Q: The target is a TfoX N-terminal domain-containing protein from an unclassified Devosia.

Target sequence: MTSMIEGTDRLRDILGDDPNIAEKKMFGGVAFMLNGNMLCGYTNKGKLMVRVGKELEAEARKLPGAQDMDFTGKKMGGMLFVDEAALEDDAALNQWIALATKFVGALPPK

Starting nanobody, numbered sequentially: QVQLVESGGGLVQAGDSLRLSCAASGRTFSLLPVAWFRQAPGKEREFVAAIYIRSGNTYYADSVRGRFTISKDNAKNTVNLRMNSLKSEDTAIYYCAAVLRSEDLQFVIEDDFAYWGQGTQVTVSS

Predicted starting complex, target first:
């Protein structure tokens, strides 16, 4: 199982020193914001979360490991958890982040 | 708007338990997460525990996991923090907080919390 610390470090490596990306605290976990919009992160329970948007959700669900997100008790359109077993390969993680970046990068800055 | 009132603080000895309550008025708690934060003198405010009211999902800071339990009481419209096995390091002002925006906050970072109670002092003597 990927720890929150390990997962966050992997995301930092992928996202680099992009000045448009900021890290924010999330109840013991970390969220990465692109131009002020939530992009991805790790919960303090060690789960990767990604924002792919409703437009890309069907495409994203074809990737191994897609899981529903239910933080609020309602299904969250355009937001997914990713099973840690599907993320052992860096290529898999990069694919998820690229999809999220495609959607979130097109959003108006906040 | 939401108004939050904490209660239940006090002076206790290490090893004791306390129960804090956060009462809300105004808007219902339906989709908003409610959280407890704390601040010791000379230190930054830190996250303690959070609950998403509708789902019941809970989150805890590592320093309190296994000792503190956050829960809701729908009949009283309160959120409670049961604090067991208290340590001197738990001495702080405890704040109940809620999120400002509701419809797009299906994912919440700590910076989104805009409604804060006045705080209740918890002092743990050794």
């Amino acid at each position: 199982m990927t720890s929150m610390i390990e997962g966050t470090d992997r995301l930092r490596d992928i996202l680099g020193d992009d000045p448009n990306i900021a890290e924010k605290k999330m109840f013991g976990g970390v969220a990465f914001m692109l131009n002020g919009n939530m992009l991805c992160g790790y919960t303090n329970k060690g789960k990767l979360m990604v924002r792919v948007g409703k437009e890309l959700e069907a495409e994203a669900r074809k990737l191994p490991g897609a899981q529903d997100m239910d933080f609020t008790g309602k299904k969250m359109g355009g937001m997914l958890f990713v099973d840690e077993a599907a993320l052992e390969d860096d290529a898999a993680l990069n694919q998820w982040i690229a999809l999220a970046t495609k959607f979130v990068g097109a959003l108006p800055p906040k | 708007q939401v108004q939050l009132v904490e209660s239940g603080g006090g002076l206790v000895q290490a090893g004791d338990s306390l129960r804090l309550s956060c009462a809300a008025s105004g808007r219902t708690f339906s989709l908003l997460p409610v959280a407890w934060f704390r601040q010791a003198p000379g230190k930054e405010r830190e996250f303690v525990a959070a609950i998403y009211i509708r789902s019941g999902n809970t989150y805890y800071a590592d320093s309190v996991r296994g000792r503190f339990t956050i829960s809701k009481d729908n009949a009283k419209n309160t959120v409670n923090l049961r604090m067991n096995s208290l340590k001197s390091e738990d001495t702080a002002i405890y704040y109940c907080a809620a999120v400002l925006r509701s419809e797009d906050l299906q994912f919440v970072i700590e910076d989104d919390f805009a409604y804060w109670g006045q705080g209740t002092q918890v002092t743990v003597s050794s």

All structures here, and all verdicts on whether a change helps or harms binding, are computed rather than measured.

The first variant is p.Tyr52Val/p.Ile109Asp/p.Glu110Tyr. In the binder's CDR2, Tyr52 rests on target Phe27, Phe71 and Thr72. In CDR3, Ile109 lies against target Lys24, and Glu110 hydrogen-bonds to the backbone of target Lys25 and Phe27. Would it bind better or worse?

A: Far worse, by prediction, with no reliable pose. Losing an aromatic ring beside two target phenylalanines may hurt, but the changes cannot be separated. The start remains the working design.

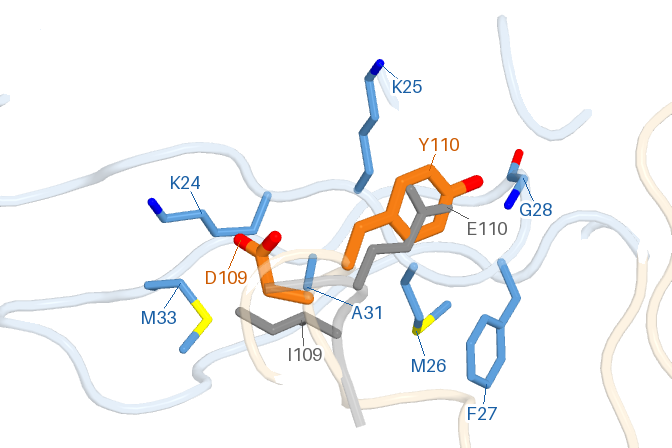
Changes p.Glu110Tyr/p.Ile109Asp, overlaid on the earlier pose near target Lys24, Lys25 and Phe27, with old side chains gray, new ones orange and target residues blue. Only one of the repeated predictions is pictured each time, with dashes for its possible hydrogen bonds; the text follows the consensus of the predictions, so the two can differ.

Q: Would p.Ile109Phe alone, at the contact with target Lys24, tighten or loosen the grip?

A: Loosen it greatly, the prediction says. No dependable complex emerges. Perhaps the larger ring lacks room in this version of CDR3.

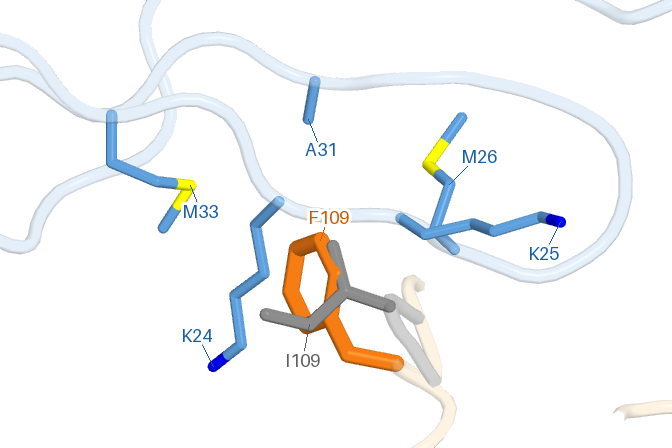
Change p.Ile109Phe beside target Lys24, Met26 and Met33.

Q: Binder Leu31 in CDR1 has no steady contact, Asp111 forms a salt bridge with target Lys24, and Phe113, like Tyr52, touches target Phe27. Briefly, what is the expected effect of p.Leu31Glu/p.Tyr52Leu/p.Asp111Ser/p.Phe113Lys?

A: It is expected to diminish binding sharply, and the binder cannot be placed reliably. Removing a charge pair and two rings around target Phe27 is a plausible cause.

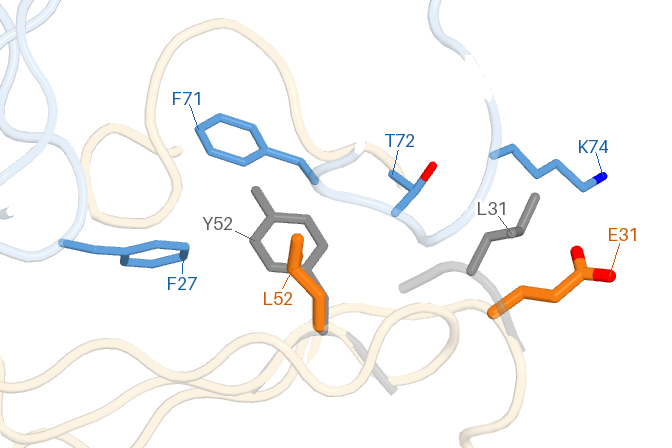
Changes p.Tyr52Leu/p.Leu31Glu, overlaid on the earlier pose near target Phe27, Phe71 and Thr72.

Q: Would binding be better or worse after p.Tyr52Met/p.Leu105Trp/p.Ile109Val/p.Glu110Leu? Binder Leu105 in CDR3 only grazes target Thr72, while the other positions meet target Phe71, Thr72 and the stretch from Lys24 to Phe27.

A: Much worse, apparently, with no credible predicted pose. The new side chains are all hydrophobic, which suggests that oiliness alone cannot replace a good fit.

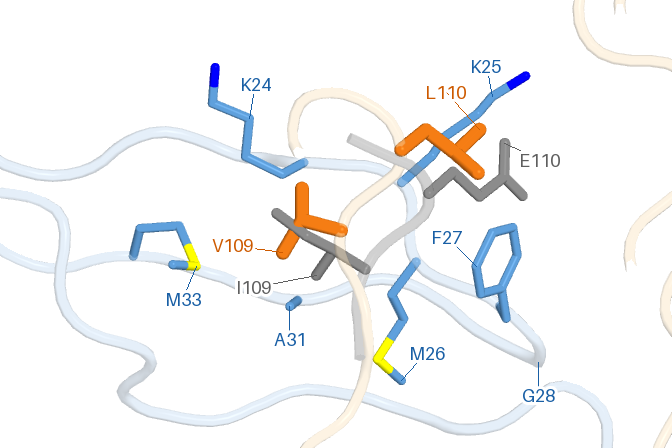
Changes p.Glu110Leu/p.Ile109Val near target Lys24, Lys25 and Phe27.

Q: Binder Asn57 in CDR2 hydrogen-bonds to the backbone of target Phe71. Would p.Asn57Ser/p.Ile109Phe/p.Asp111Thr/p.Phe113Leu, which also alters contacts with target Lys24 and Phe27, tighten or loosen the grip?

A: It is predicted to loosen it severely, leaving the pose unresolved. Phe109 already fares badly alone here, so this says little about its companions.

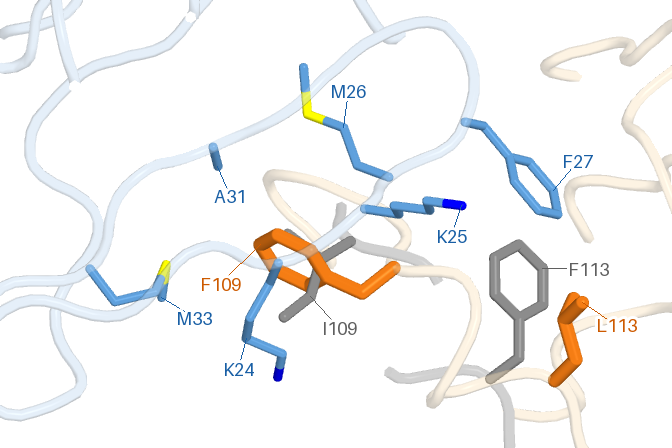
Changes p.Ile109Phe/p.Phe113Leu near target Lys24, Met26 and Phe27.

Q: What is expected of p.Tyr52Ile/p.Asn57Tyr/p.Asp111Ser, which replaces two binder residues touching target Phe71 and the one paired with target Lys24?

A: A large predicted loss of binding, without a trustworthy pose. Ring packing, a hydrogen bond and a salt bridge are all at stake, and any could matter.

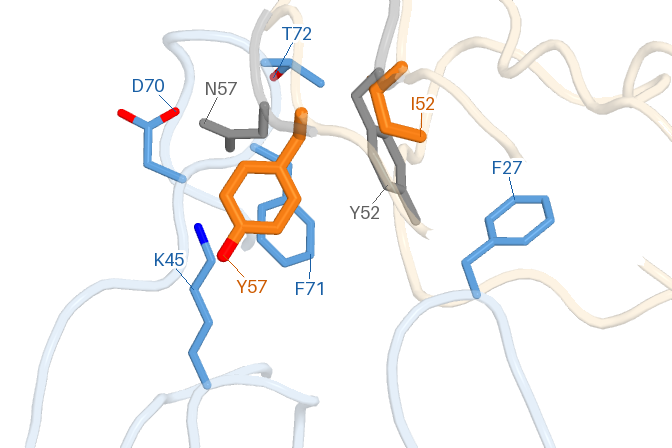
Changes p.Tyr52Ile/p.Asn57Tyr near target Phe27, Phe71 and Thr72.

Q: In the binder's CDR3, Arg101 has no steady contact, Leu105 brushes target Thr72, and Gln106 sits against target Met76. Better or worse after p.Arg101Glu/p.Leu105Asp/p.Gln106Leu?

A: Better, by prediction, and this becomes the working design. Glu101 and Asp105 make no steady contact, and Leu106 only skims target Met76, so contacts do not explain the gain. Added negative charge may suit this lysine-rich surface.

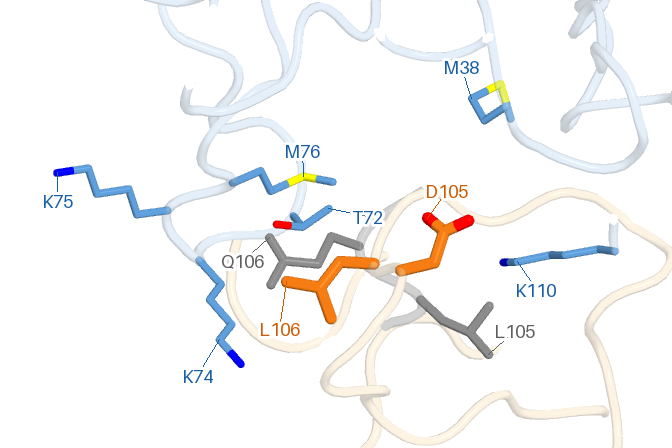
Changes p.Gln106Leu/p.Leu105Asp near target Lys74, Lys75 and Met76.

Q: Binder Tyr59 in CDR2 leans on target Phe27 and Lys45. Would p.Tyr52Asn/p.Tyr59Pro/p.Asp105Phe/p.Glu110Gly tighten or loosen the grip? Tyr52 and Glu110 also touch target Phe27, while Asp105 has no steady partner.

A: Loosen it drastically, according to the prediction, which finds no reliable pose. Two rings disappear, and proline and glycine may also unsettle the binder's backbone.

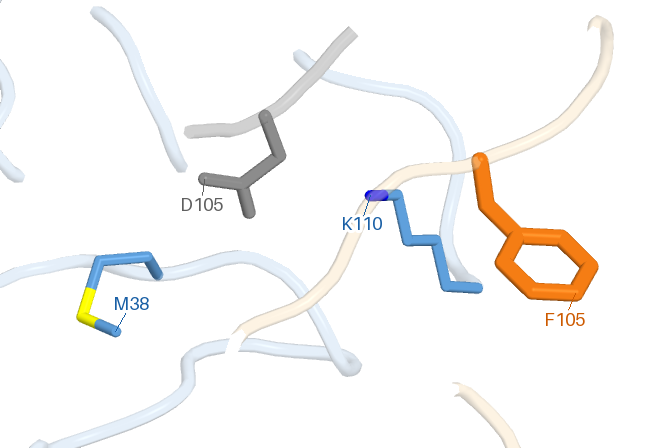
Change p.Asp105Phe, overlaid on the earlier pose with target Met38 and Lys110.

Q: Binder Ile109 still lies against target Lys24. What is the expected effect of p.Ile109Phe in this working design?

A: It is expected to diminish binding greatly, again without a convincing pose. The changes at 101, 105 and 106 apparently do not help accommodate the ring.

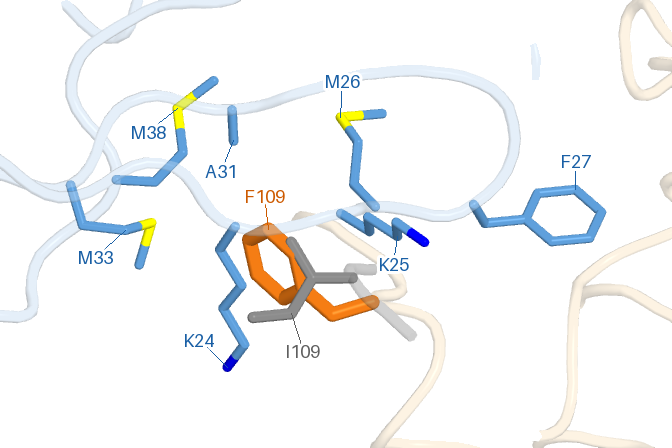
Change p.Ile109Phe near target Lys24, Met26, Met33 and Met38.

Q: Would the nanobody bind better or worse after p.Tyr59Thr alone, which replaces the ring lying against target Phe27 and Lys45?

A: Far worse, as modelled, and the pose becomes uncertain. This single change shows that Tyr59 matters to the prediction, probably because threonine is too short to cover the same surface.

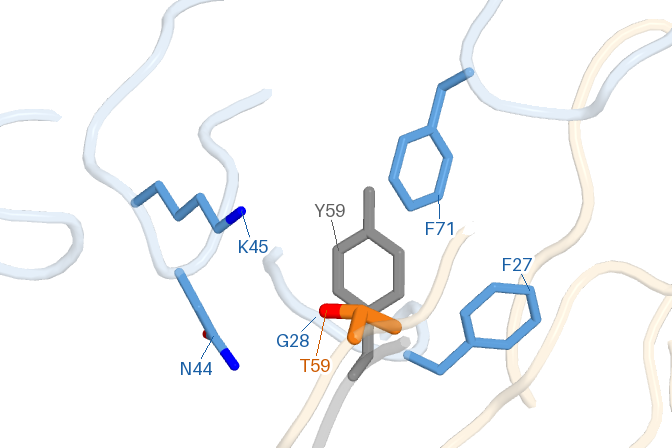
Change p.Tyr59Thr near target Phe27, Gly28 and Lys45.

Q: Binder Asn57 and Thr58 hydrogen-bond to target Phe71 and Lys45 respectively, Thr58 through its backbone, and Leu106 skims target Met76. Would p.Asn57Tyr/p.Thr58Tyr/p.Leu106Trp tighten or loosen the grip?

A: Loosen it a great deal, in a prediction that settles on no clear pose. Three bulky rings may crowd the interface, though none can be singled out.

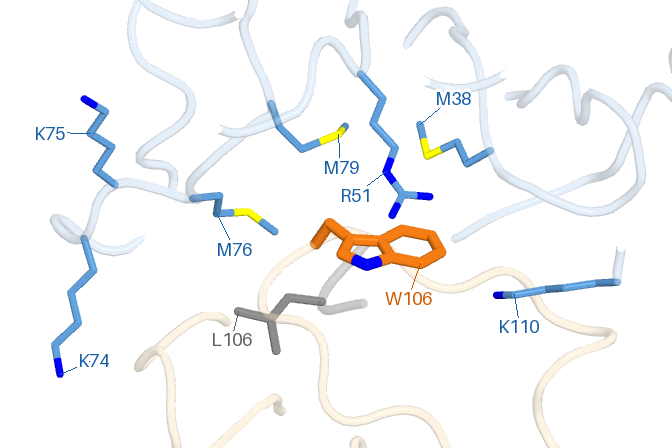
Change p.Leu106Trp near target Arg51, Met76 and Met79.

Q: Binder Phe107 in CDR3 nestles among target Met26, Met38, Met49, Phe71 and Met79. What is expected of p.Phe107Pro?

A: It is expected to enhance binding, and joins the working design. Pro107 keeps those partners except target Met26, and adds target Met76. Binder Leu106 now reaches target Met79, although binder Arg54 comes near the like-charged target Lys74. Proline may stiffen the loop while still offering a nonpolar surface to the methionines.

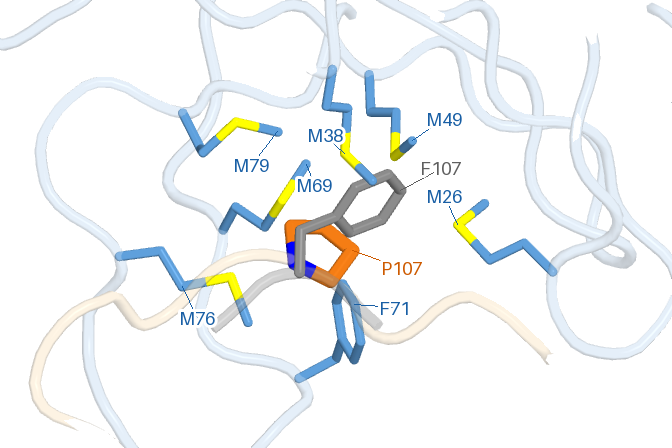
Change p.Phe107Pro among target Met26, Met38, Met49, Phe71, Met76 and Met79.

Q: Binder Ser55 in CDR2 hydrogen-bonds to the backbone of target Phe71 and touches target Thr72. Asp105 now forms a salt bridge with target Lys74, and Phe113 meets target Phe27. Better or worse after p.Ser55Arg/p.Asp105Ser/p.Phe113Tyr?

A: Much worse, by prediction. Arg55 lies on target Gly73 without the hydrogen bond, Ser105 trades the salt bridge for contact with target Met76, and Tyr113 hardly reaches target Phe27. Binder Tyr52 also loses target Phe71, and Glu110 its bond to target Phe27. These combined losses probably explain the drop.

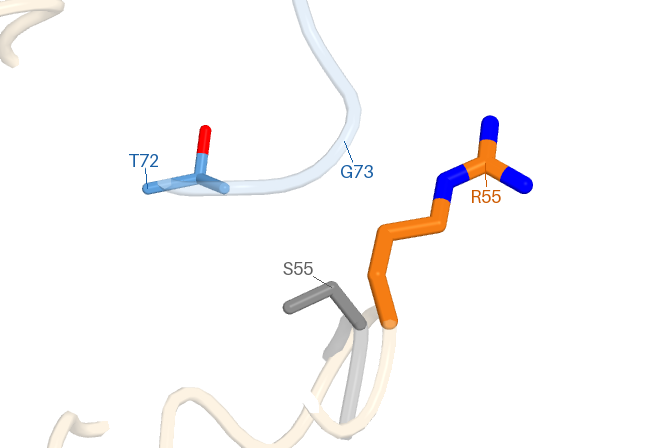
Change p.Ser55Arg near target Thr72 and Gly73, with the old binder overlaid on the new pose.

Q: Binder Leu32 and Thr58 lightly touch target Thr72 and Lys45 respectively. Tyr59 rests on target Phe27 and Lys45, and Leu106 on target Arg51 and Met79. Would p.Leu32Arg/p.Thr58Val/p.Tyr59Ile/p.Leu106Phe tighten or loosen the grip?

A: Loosen it substantially, the prediction says. Arg32 has no steady partner, Val58 grazes target Phe71, Ile59 meets target Phe27 and Phe71, and Phe106 adds target Met76. Yet binder Asp105 loses its salt bridge, and Pro107 loses target Phe71. The new packing seems not to offset those losses and the missing Tyr59 ring.

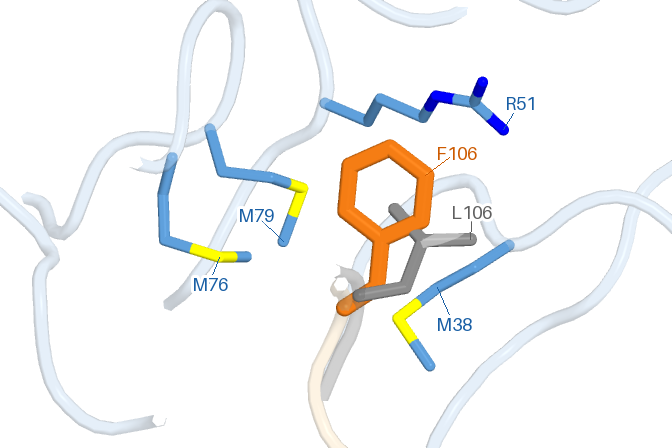
Change p.Leu106Phe near target Met38, Arg51, Met76 and Met79.

Q: In the binder's CDR1, Phe29 has no steady contact and Pro33 touches target Phe27. Binder Phe113 touches it too, and Ile109 meets target Lys24. What is the expected effect of p.Phe29Ser/p.Pro33Ala/p.Ile109Phe/p.Phe113Leu?

A: It is expected to enhance binding, and becomes the working design. Phe109 spreads across target Lys24, Met26, Ala31, Met33 and Met38. Ala33 and Leu113 keep target Phe27, binder Ala35 joins them, and Ser29 stays clear. Binder Pro107 gains target Met26 but loses Met49, Leu106 loses target Met79, and Tyr59 swaps target Lys45 for Gly28.

Why might Phe109 fit now? The former Phe107 also touched target Met26 and Met38, so proline may have freed space. The accompanying changes could equally be responsible.

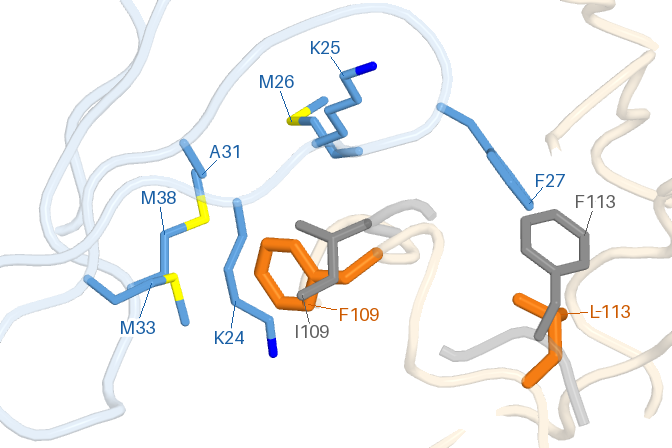
Changes p.Ile109Phe/p.Phe113Leu near target Lys24, Met26, Phe27, Met33 and Met38.

Q: Binder Ala50, Val108 and Leu113 all touch target Phe27, with Val108 also bonding to it backbone to backbone. Arg54 lies on target Gly73, near Lys74. Better or worse after p.Ala50Glu/p.Arg54Asn/p.Val108Tyr/p.Leu113Gln?

A: Far worse, as computed, and the pose shifts. Glu50 pairs with target Lys45, Asn54 brushes target Thr72, Tyr108 keeps only the backbone bond, and Gln113 loses contact. Binder Phe47 and Tyr59 leave target Phe27, though binder Phe37 meets it. Disrupting that nonpolar pocket probably costs more than the new salt bridge returns.

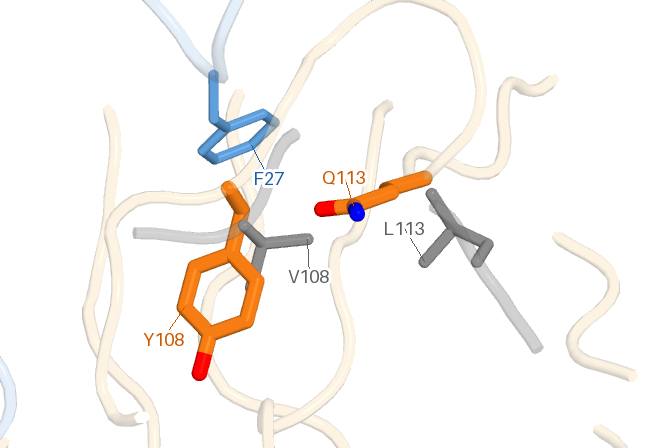
Changes p.Val108Tyr/p.Leu113Gln around target Phe27.

Q: Which design is best overall?

A: The one carrying p.Phe29Ser/p.Pro33Ala/p.Arg101Glu/p.Leu105Asp/p.Gln106Leu/p.Phe107Pro/p.Ile109Phe/p.Phe113Leu. It is predicted to bind far better than the start, with a confidently modelled interface.

Its sequence: QVQLVESGGGLVQAGDSLRLSCAASGRTSSLLAVAWFRQAPGKEREFVAAIYIRSGNTYYADSVRGRFTISKDNAKNTVNLRMNSLKSEDTAIYYCAAVLESEDDLPVFEDDLAYWGQGTQVTVSS

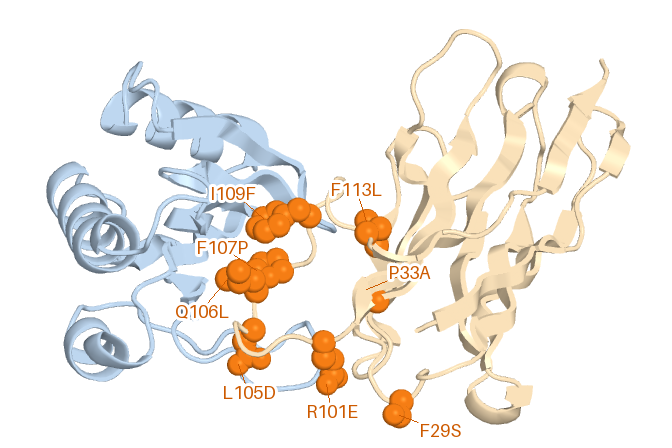
The whole final complex, with the target pale blue, the binder pale orange and side chains that differ from the start as orange spheres.

Q: What does this target want from a binder?

A: The predictions favor a nonpolar pocket around target Phe27, lined by aromatic Phe47, Tyr52 and Tyr59, small alanines at 33, 35 and 50, and aliphatic Val108 and Leu113. On the target's methionine-rich patch, they favor compact Pro107 together with broad Phe109.

Polar contacts frame that core. Binder Val108 and Glu110 pair backbones with target Phe27 and Lys25, and the short, polar Ser55 and Asn57 bond to the backbone of target Phe71. Acidic Asp105 and Asp111 meet target Lys74 and Lys24.

The predictions disfavor shrinking Tyr59, and placing phenylalanine at 109 while Phe107 remains. They also disfavor variants that replace Tyr52 or Glu110, remove those aspartates, enlarge 55 or 57, or put charge into the pocket, though these changes appear only in combinations.